Target, the Bacteroidota 3-deoxy-D-manno-octulosonate 8-phosphate phosphatase: MNYKAKLKDIKALFFDCDGVLTDGSITLFPDGTQTRTMNVKDGFAIQVAASKKYILAIITGARSKEIRNRFNDLGVTEVYLNCVKKIDTFNILLNKYNLKSNHVLYMGDDIPDIEVLKNVGLSCCPSDAIYQVKKIVDYISPLKGGNGCVRDVIEQVLKIQQNWPNEIHT

Starting design, a 75-residue minibinder: MKLTVKEIARRMKAAYAEFEEDDDDDEAEIKRKKKRFNRIMFPLLDQLQQTDDDDADEVLQFGIELHNKVQRRRQ

The predicted pose of the binder on its target:
């Protein structure tokens, strides 16, 4: 089935963080702090989706609380850090929001994402995801992790559902 | 009133201990028990996501594990 037909059913948008919302880079400092760079175009798209009542979640193995703070500021309340098995968190979200898998878009880029990608209605990855992920997803964004791939899929879902801001803003 | 991370963990354990399988339960009763467990568990998970405590994310993962054990049970 063409992935565009699945866009109409999406009510929930779940994302990995590193390699998806970031380019996978982490800067390490001697005091143990880590920094990440995120794309403001992705942030705008997330903020729009939150305002239109889409169910948004971040599902990451990363531990940095700054990730939660960033996405809370954008209107995302479901931020799961330190995920050992991402499929477990995915299943909680389905249960909590009474979602079927066909309601969910998930974007991931690496081995820890594969089980979620196999179980979601619309699976996506950035253009620089690993081969094993690219081989199984419904849609490969032409944009790289941290470089707009998240906005790419959010914009497509919201446009087909008539929830994306038009070119003339009032 | 906000709960401490330790109190949240205690309540998660108590909710899990209260989820008892009965050999006579049909699918509807199991579903009702799972729903009651989720009604207790989801607010606790939400409180952990709002807590600025170093242990919160570890307890969050503990709660996720308990939830999945309950949801996989069949009676």
């Amino acid at each position: 089935m063409n992935y565009k037909a699945k866009l109409k059913d999406i009510k929930a948008l779940f994302f990995d963080c590193d390699g998806v919302l970031t380019d996978g880079s982490i800067t390490l400092f001697p005091d143990g702090t880590q920094t990440r760079t995120m794309n403001v175009k992705d942030g705008f798209a997330i903020q729009v989706a939150a305002s239109k009542k889409y169910i948004l979640a971040i599902i990451t193995g990363a531990r940095s609380k700054e990730i939660r703070n960033r996405f809370n500021d954008l209107g995302v309340t479901e931020v799961y850090l330190n995920c050992v098995k991402k499929i477990d968190t995915f299943n909680i979200l389905l249960n909590k929001y009474n979602l079927k898998s066909n309601h969910v878009l998930y974007m991931g880029d690496d081995i820890p994402d594969i089980e979620v990608l196999k179980n979601v209605g619309l699976s996506c990855c950035p253009s620089d995801a690993i081969y094993q992920v690219k081989k199984i997803v419904d849609y490969i964004s032409p944009l790289k992790g941290g470089n707009g791939c998240v906005r790419d899929v959010i914009e497509q879902v919201l446009k087909i559902q008539q929830n994306w801001p038009n070119e003339i803003h009032t | 009133m906000k709960l401490t991370v330790k109190e949240i963990a205690r309540r998660m354990k108590a909710a899990y201990a209260e989820f008892e399988e009965d050999d006579d339960d049909d699918e509807a009763e199991i579903k009702r028990k799972k729903k009651r467990f989720n009604r207790i568990m989801f607010p606790l998970l939400d409180q952990l996501q709002q807590t600025d405590d170093d242990d919160a994310d570890e307890v969050l993962q503990f709660g996720i594990e308990l939830h999945n054990k309950v949801q996989r049970r069949r009676q």

The site spans a target strand (Glu78 to Tyr80), the loop after it, and two helices, one bearing Lys65 and Arg68, the other Asp88, Ile92, Asn95 and Lys96. Binder helices 2 and 3 cover Tyr80 and Ile92 and meet the polar residues around them. All structures and outcomes here are computed by structure prediction, and binding has not been measured. Each candidate is made from and compared with the template, the best design so far.

## Candidate 1: Phe42Met

Binder Phe42, in helix 2, rests against target Asn95 and Lys96. Phe42Met ranks worse and is dropped. The methionine cannot be placed reliably, so contacts offer no explanation, though a flexible chain may cover this surface less well than a flat ring.

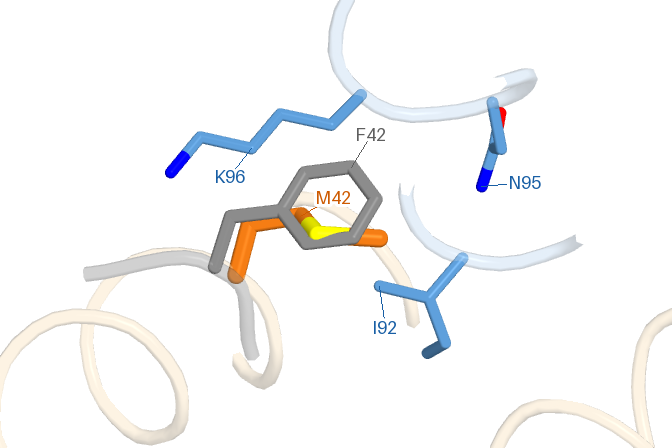
Phe42Met is shown with the old side chain in gray, the new one in orange, and target Ile92, Asn95 and Lys96 in blue. Dashes in these pictures mark polar contacts in a single prediction; the text goes by what most predictions agree on, which may be fewer bonds.

## Candidate 2: Leu60Met

Leu60Met replaces a helix 3 leucine that lies against target Tyr80. The candidate is a far better predicted binder and becomes the template. Met60 still meets Tyr80, while binder Phe42 now reaches target Ile92. Binder Gln49 gains a hydrogen bond to target Arg68 and loses its contacts with Glu78 and Tyr80. The unbranched methionine may fit the ring more easily, letting neighboring residues resettle.

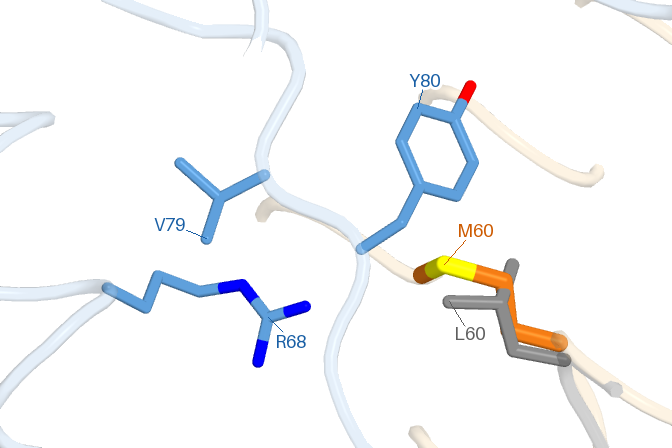
Leu60Met is shown with target Arg68, Val79 and Tyr80.

## Candidate 3: Glu58Asp

In binder helix 3, Glu58 only grazes target Asn82. Shortening it by Glu58Asp is predicted to improve binding, and the swap is kept. Asp58 forms a salt bridge with target Arg63 and a hydrogen bond to Asn82, probably because the shorter chain holds the same charge in a more useful place.

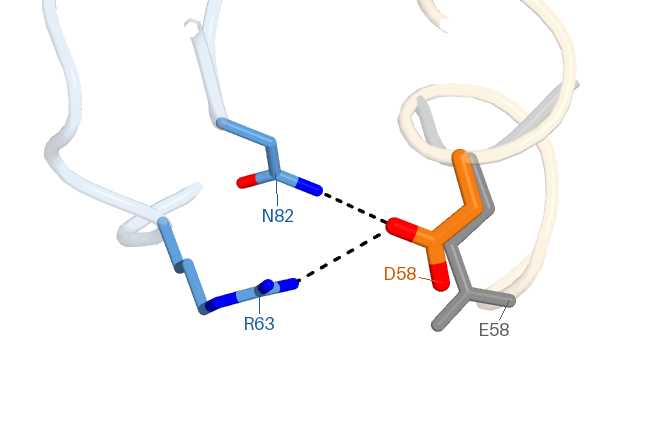
Glu58Asp is shown with target Arg63 and Asn82.

## Candidate 4: Phe42Leu and Asp53Glu

Phe42Leu removes the ring lying on target Ile92, Asn95 and Lys96, and Asp53Glu lengthens a loop residue that has a backbone hydrogen bond to target Lys65. The pair scores far below the template and is discarded. Neither new residue has a dependable modelled position. The swaps are not tested separately, although Phe42Met makes loss of the ring a plausible cause.

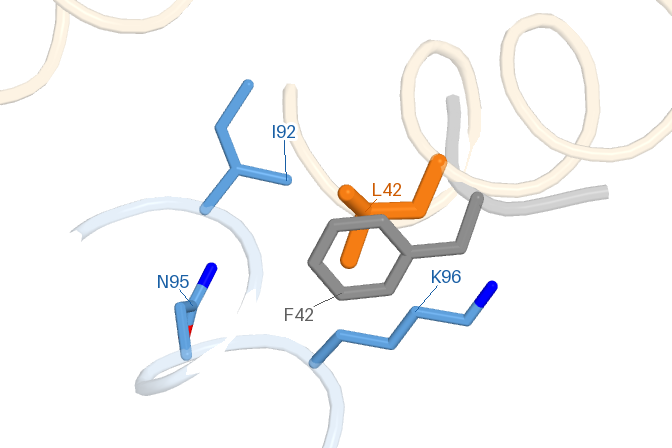
Phe42Leu is shown with target Ile92, Asn95 and Lys96.

## Candidate 5: Ile64Glu

Binder Ile64, in helix 3, nestles among target Tyr80, Asp88 and Ile92. Ile64Glu is predicted to be very harmful and is rejected. The resulting geometry is uncertain, but burying a carboxylate in a largely nonpolar patch, beside the acidic Asp88, is likely to be costly.

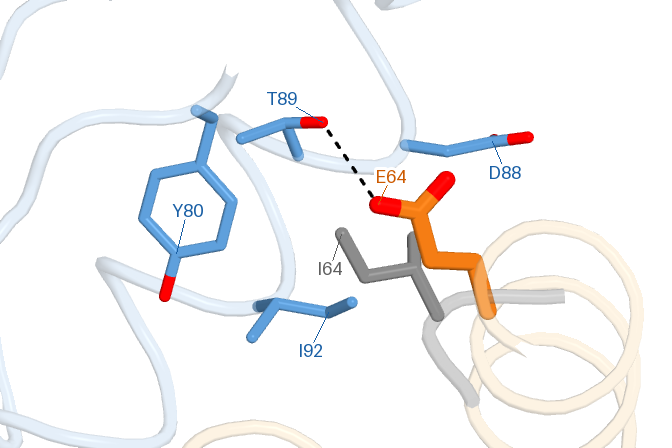
Ile64Glu is shown with target Tyr80, Asp88, Thr89 and Ile92.

## Candidate 6: Asp57Asn and Gln61Asp

Both swaps lie in helix 3. Binder Asp57 forms a salt bridge with target Arg68 and touches Leu81, while binder Gln61 hydrogen-bonds to the target's Leu81 backbone and lies along Asn82 and Cys83. Together, Asp57Asn and Gln61Asp rank far worse, and the template stands. No trustworthy contacts emerge. The lost charge at 57, the loss of reach and a hydrogen-bond donor at 61, or both could be responsible.

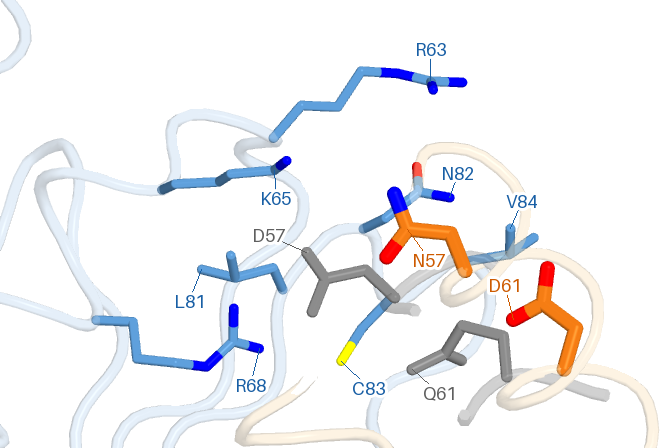
Asp57Asn and Gln61Asp are shown with target Arg63, Lys65, Arg68 and Leu81 to Val84.

## Candidate 7: Gln71Glu

Near the end of binder helix 3, Gln71 brushes target Asn95. Gln71Glu is predicted to be harmless but brings no gain, so it is not kept. Glu71 hydrogen-bonds to Asn95, an interaction that may be worth little where water competes for both partners.

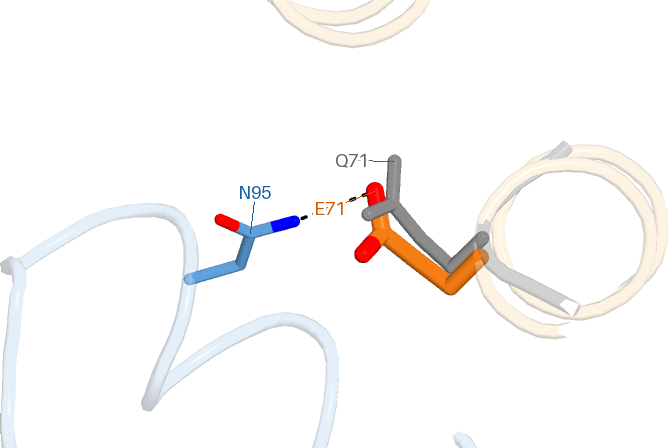
Gln71Glu is shown with target Asn95.

## Candidate 8: Asp54Tyr and Gln71Glu

Asp54Tyr replaces a loop aspartate that forms a salt bridge with target Lys65, and Gln71Glu again alters the light contact with target Asn95. This candidate is a poorer predicted binder and is set aside. Tyr54 hardly reaches Lys65, Glu71 bonds to Asn95, and binder Arg72 gains a salt bridge with target Asp88. Since Gln71Glu alone is neutral, the tyrosine is the likelier cause, perhaps through the lost charge pair.

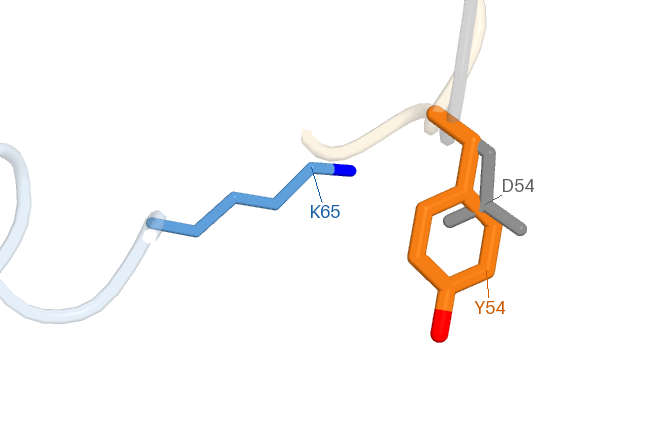
Asp54Tyr is shown with target Lys65.

## Candidate 9: Asp46Arg

Binder Asp46, in helix 2, forms a salt bridge with target Lys96 but also sits near the like charge of target Glu78. Asp46Arg is predicted to impair binding severely and is dropped. The arginine finds no lasting partner, and binder Arg72 comes close to another positive residue, target Lys85. Pairing with Lys96 apparently outweighs any repulsion from Glu78.

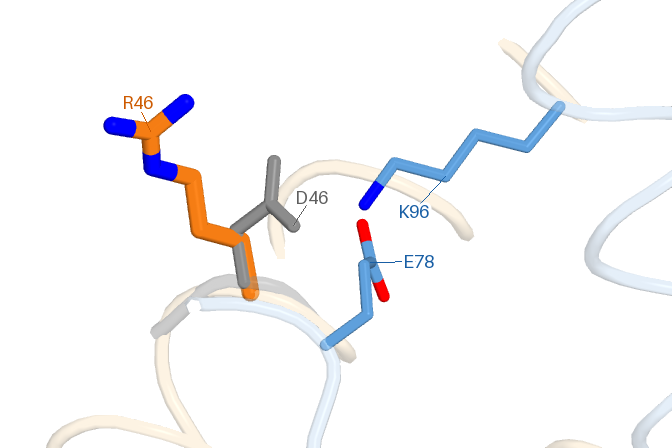
Asp46Arg is shown with target Glu78 and Lys96.

## Candidate 10: Glu21Ala and Asn68Ala

Binder Glu21, in helix 1, has no stable target contact, whereas Asn68, in helix 3, touches and hydrogen-bonds to target Asp88. With Glu21Ala and Asn68Ala the design scores above the template, and both swaps are carried forward. Ala21 remains off the interface, and Ala68 sits against Asp88 without the hydrogen bond. A small side chain may fit better there, but neither swap can be credited alone.

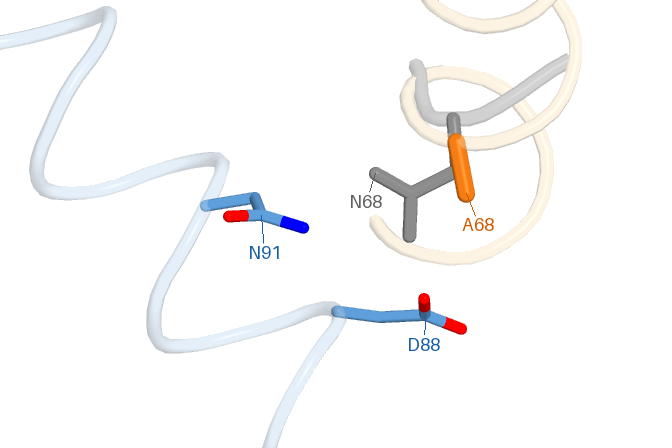
Asn68Ala is shown with target Asp88 and Asn91.

## Candidate 11: Ile64Val

Binder Ile64 now contacts target Tyr80, Asp88, Thr89 and Ile92. Ile64Val, which trims one carbon, ranks about level with the template and is not adopted. Valine retains Tyr80 and Asp88 but loses Thr89 and Ile92, suggesting that a smaller nonpolar residue with the same branching suffices.

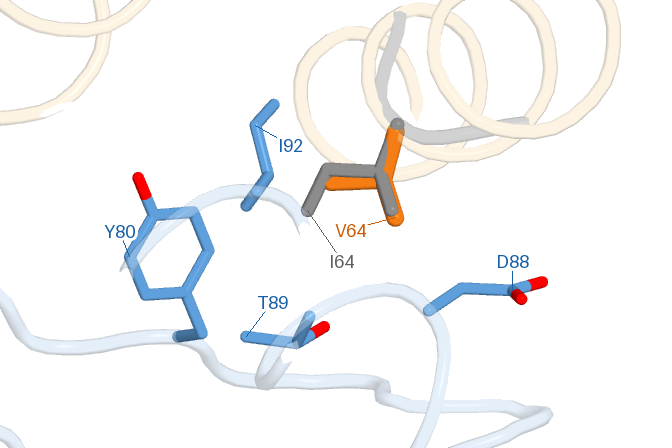
Ile64Val is shown with target Tyr80, Asp88, Thr89 and Ile92.

## Candidate 12: Asp46Gly and Ala68Thr

Asp46Gly removes the salt-bridge partner of target Lys96, and Ala68Thr enlarges the residue lying against target Asp88. The combination is predicted to be harmful, and neither swap is kept. Gly46 makes no persistent contact, while Thr68 still meets Asp88. The lost salt bridge and glycine's low helix propensity are plausible causes, though threonine may contribute.

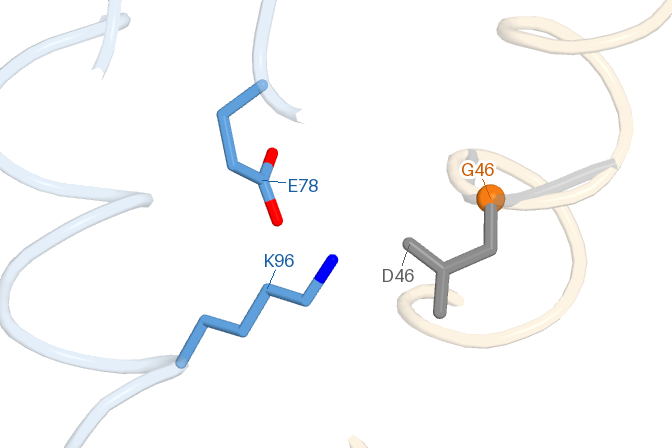
Asp46Gly is shown with target Glu78 and Lys96.

## Candidate 13: Lys31Ala

Binder Lys31, in helix 2, has no regular contact with the target. Lys31Ala leaves predicted binding essentially unchanged and is not retained. Alanine makes no contact either, as expected away from the interface.

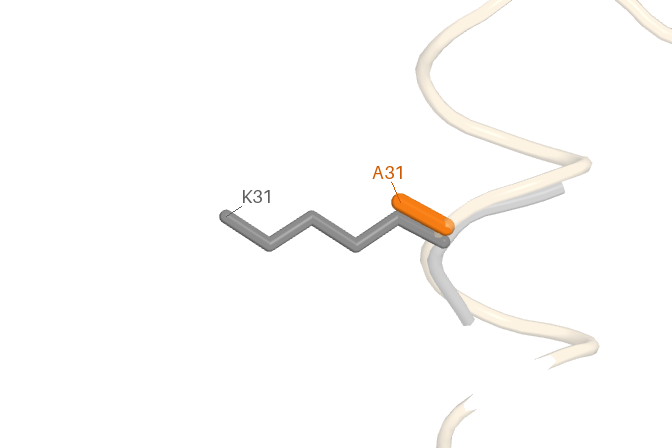
Lys31Ala is shown, with no target residue near enough to draw.

## Candidate 14: Ile64Leu

Ile64Leu moves the branch point of the side chain that meets target Tyr80, Asp88, Thr89 and Ile92. It scores below the template, so isoleucine stays. Leucine keeps the other contacts but loses Asp88, as does binder Ala68. Given that valine is tolerated, branching at the beta carbon seems to matter more here than volume.

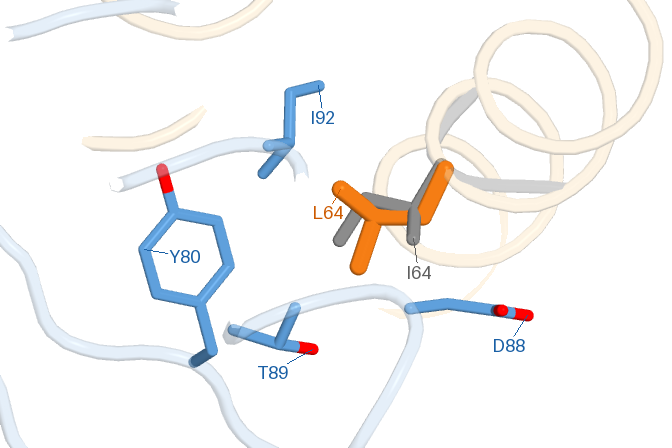
Ile64Leu is shown with target Tyr80, Asp88, Thr89 and Ile92.

## Candidate 15: Asp52Glu

Binder loop residue Asp52 pairs with target Lys65 in the starting design but has no stable partner in the template. Asp52Glu ranks about the same and is left out. Glu52 also finds no partner, and binder Asp53 loses its backbone hydrogen bond to Lys65, which suggests that this bond is dispensable.

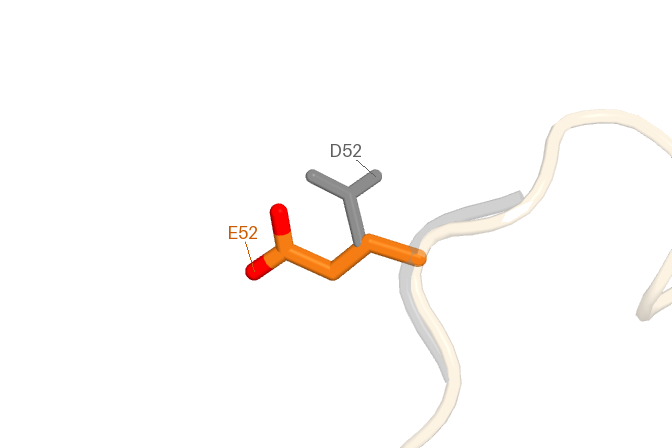
Asp52Glu is shown, with no target residue within drawing range.

## Candidate 16: Met41Leu and Gln71Glu

Met41Leu changes a helix 2 residue without a steady contact, and Gln71Glu one that skims target Asn95. The pair is predicted to be harmless, without displacing the template. Leu41 just reaches target Ile92 and Glu71 again bonds to Asn95, contacts probably too peripheral to matter.

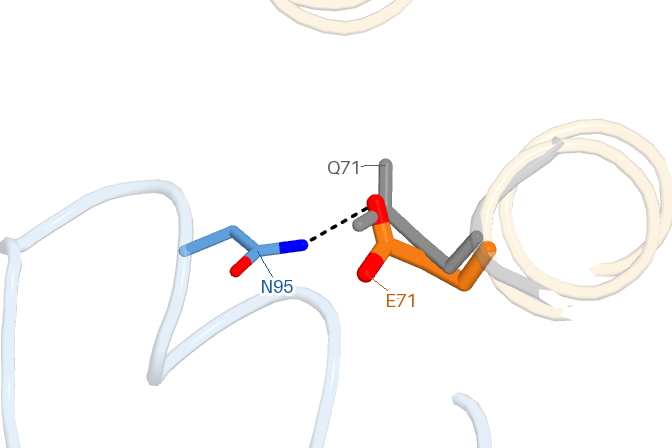
Gln71Glu is shown beside target Asn95.

## Candidate 17: Asp54Glu and Gln71Glu

In this template, binder Asp54 and Gln71 make only glancing contact with target Lys65 and Asn95, respectively. Asp54Glu with Gln71Glu scores on a par with the template, which is retained. Glu54 stays at the fringe of Lys65, Glu71 bonds to Asn95, and binder Arg72 approaches the like-charged target Lys85. Unlike tyrosine, glutamate preserves the loop's charge, which may explain why it is tolerated.

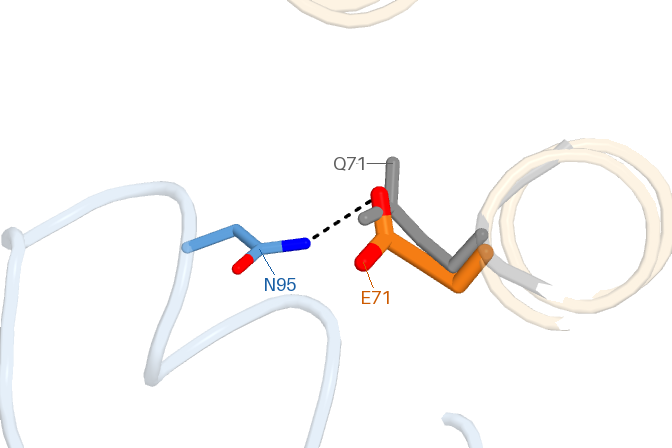
Gln71Glu is drawn with target Asn95.

## Final design

The best design is candidate 10: MKLTVKEIARRMKAAYAEFEADDDDDEAEIKRKKKRFNRIMFPLLDQLQQTDDDDADDVMQFGIELHAKVQRRRQ

It carries Glu21Ala, Glu58Asp, Leu60Met and Asn68Ala, ranks far better than the starting design, and has a confidently predicted interface.

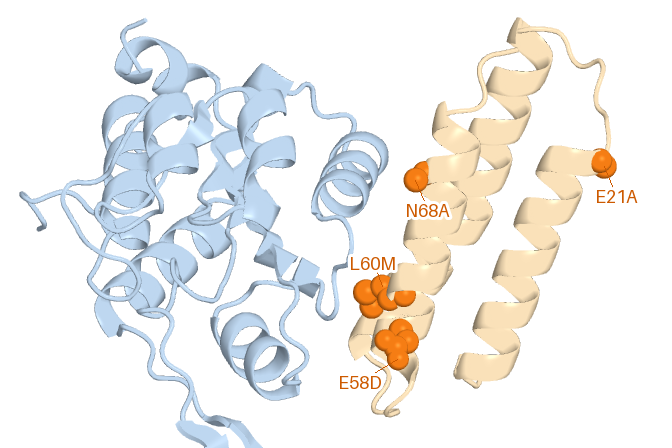
The final complex is shown with the target in pale blue, the binder in pale orange, and side chains that differ from the start as orange spheres.

## What the predictions favor

The predictions favor a closely fitted nonpolar center over target Tyr80 and Ile92. On the binder, this means methionine at 60, the aromatic phenylalanine at 42, and beta-branched isoleucine or valine at 64. Alanine suits position 68, although it is tested only alongside other swaps. Binder Leu45, Gln49 and His67 also line the interface but are never varied.

Around this center, acidic binder residues answer the target's basic ones: Asp46 pairs with target Lys96, Asp57 with target Lys65 and Arg68, and Asp58, preferred to the longer glutamate, with target Arg63. Binder Gln61 adds a hydrogen bond to the target backbone.

The binder changes to avoid are loss of the ring at 42, glutamate or leucine at 64, charge reversal at 46, the joint swaps Asp57Asn and Gln61Asp, and probably loss of the acid at 46 or 54. An extra hydrogen bond from position 71, or a longer acid in the loop, brings no predicted gain in binding.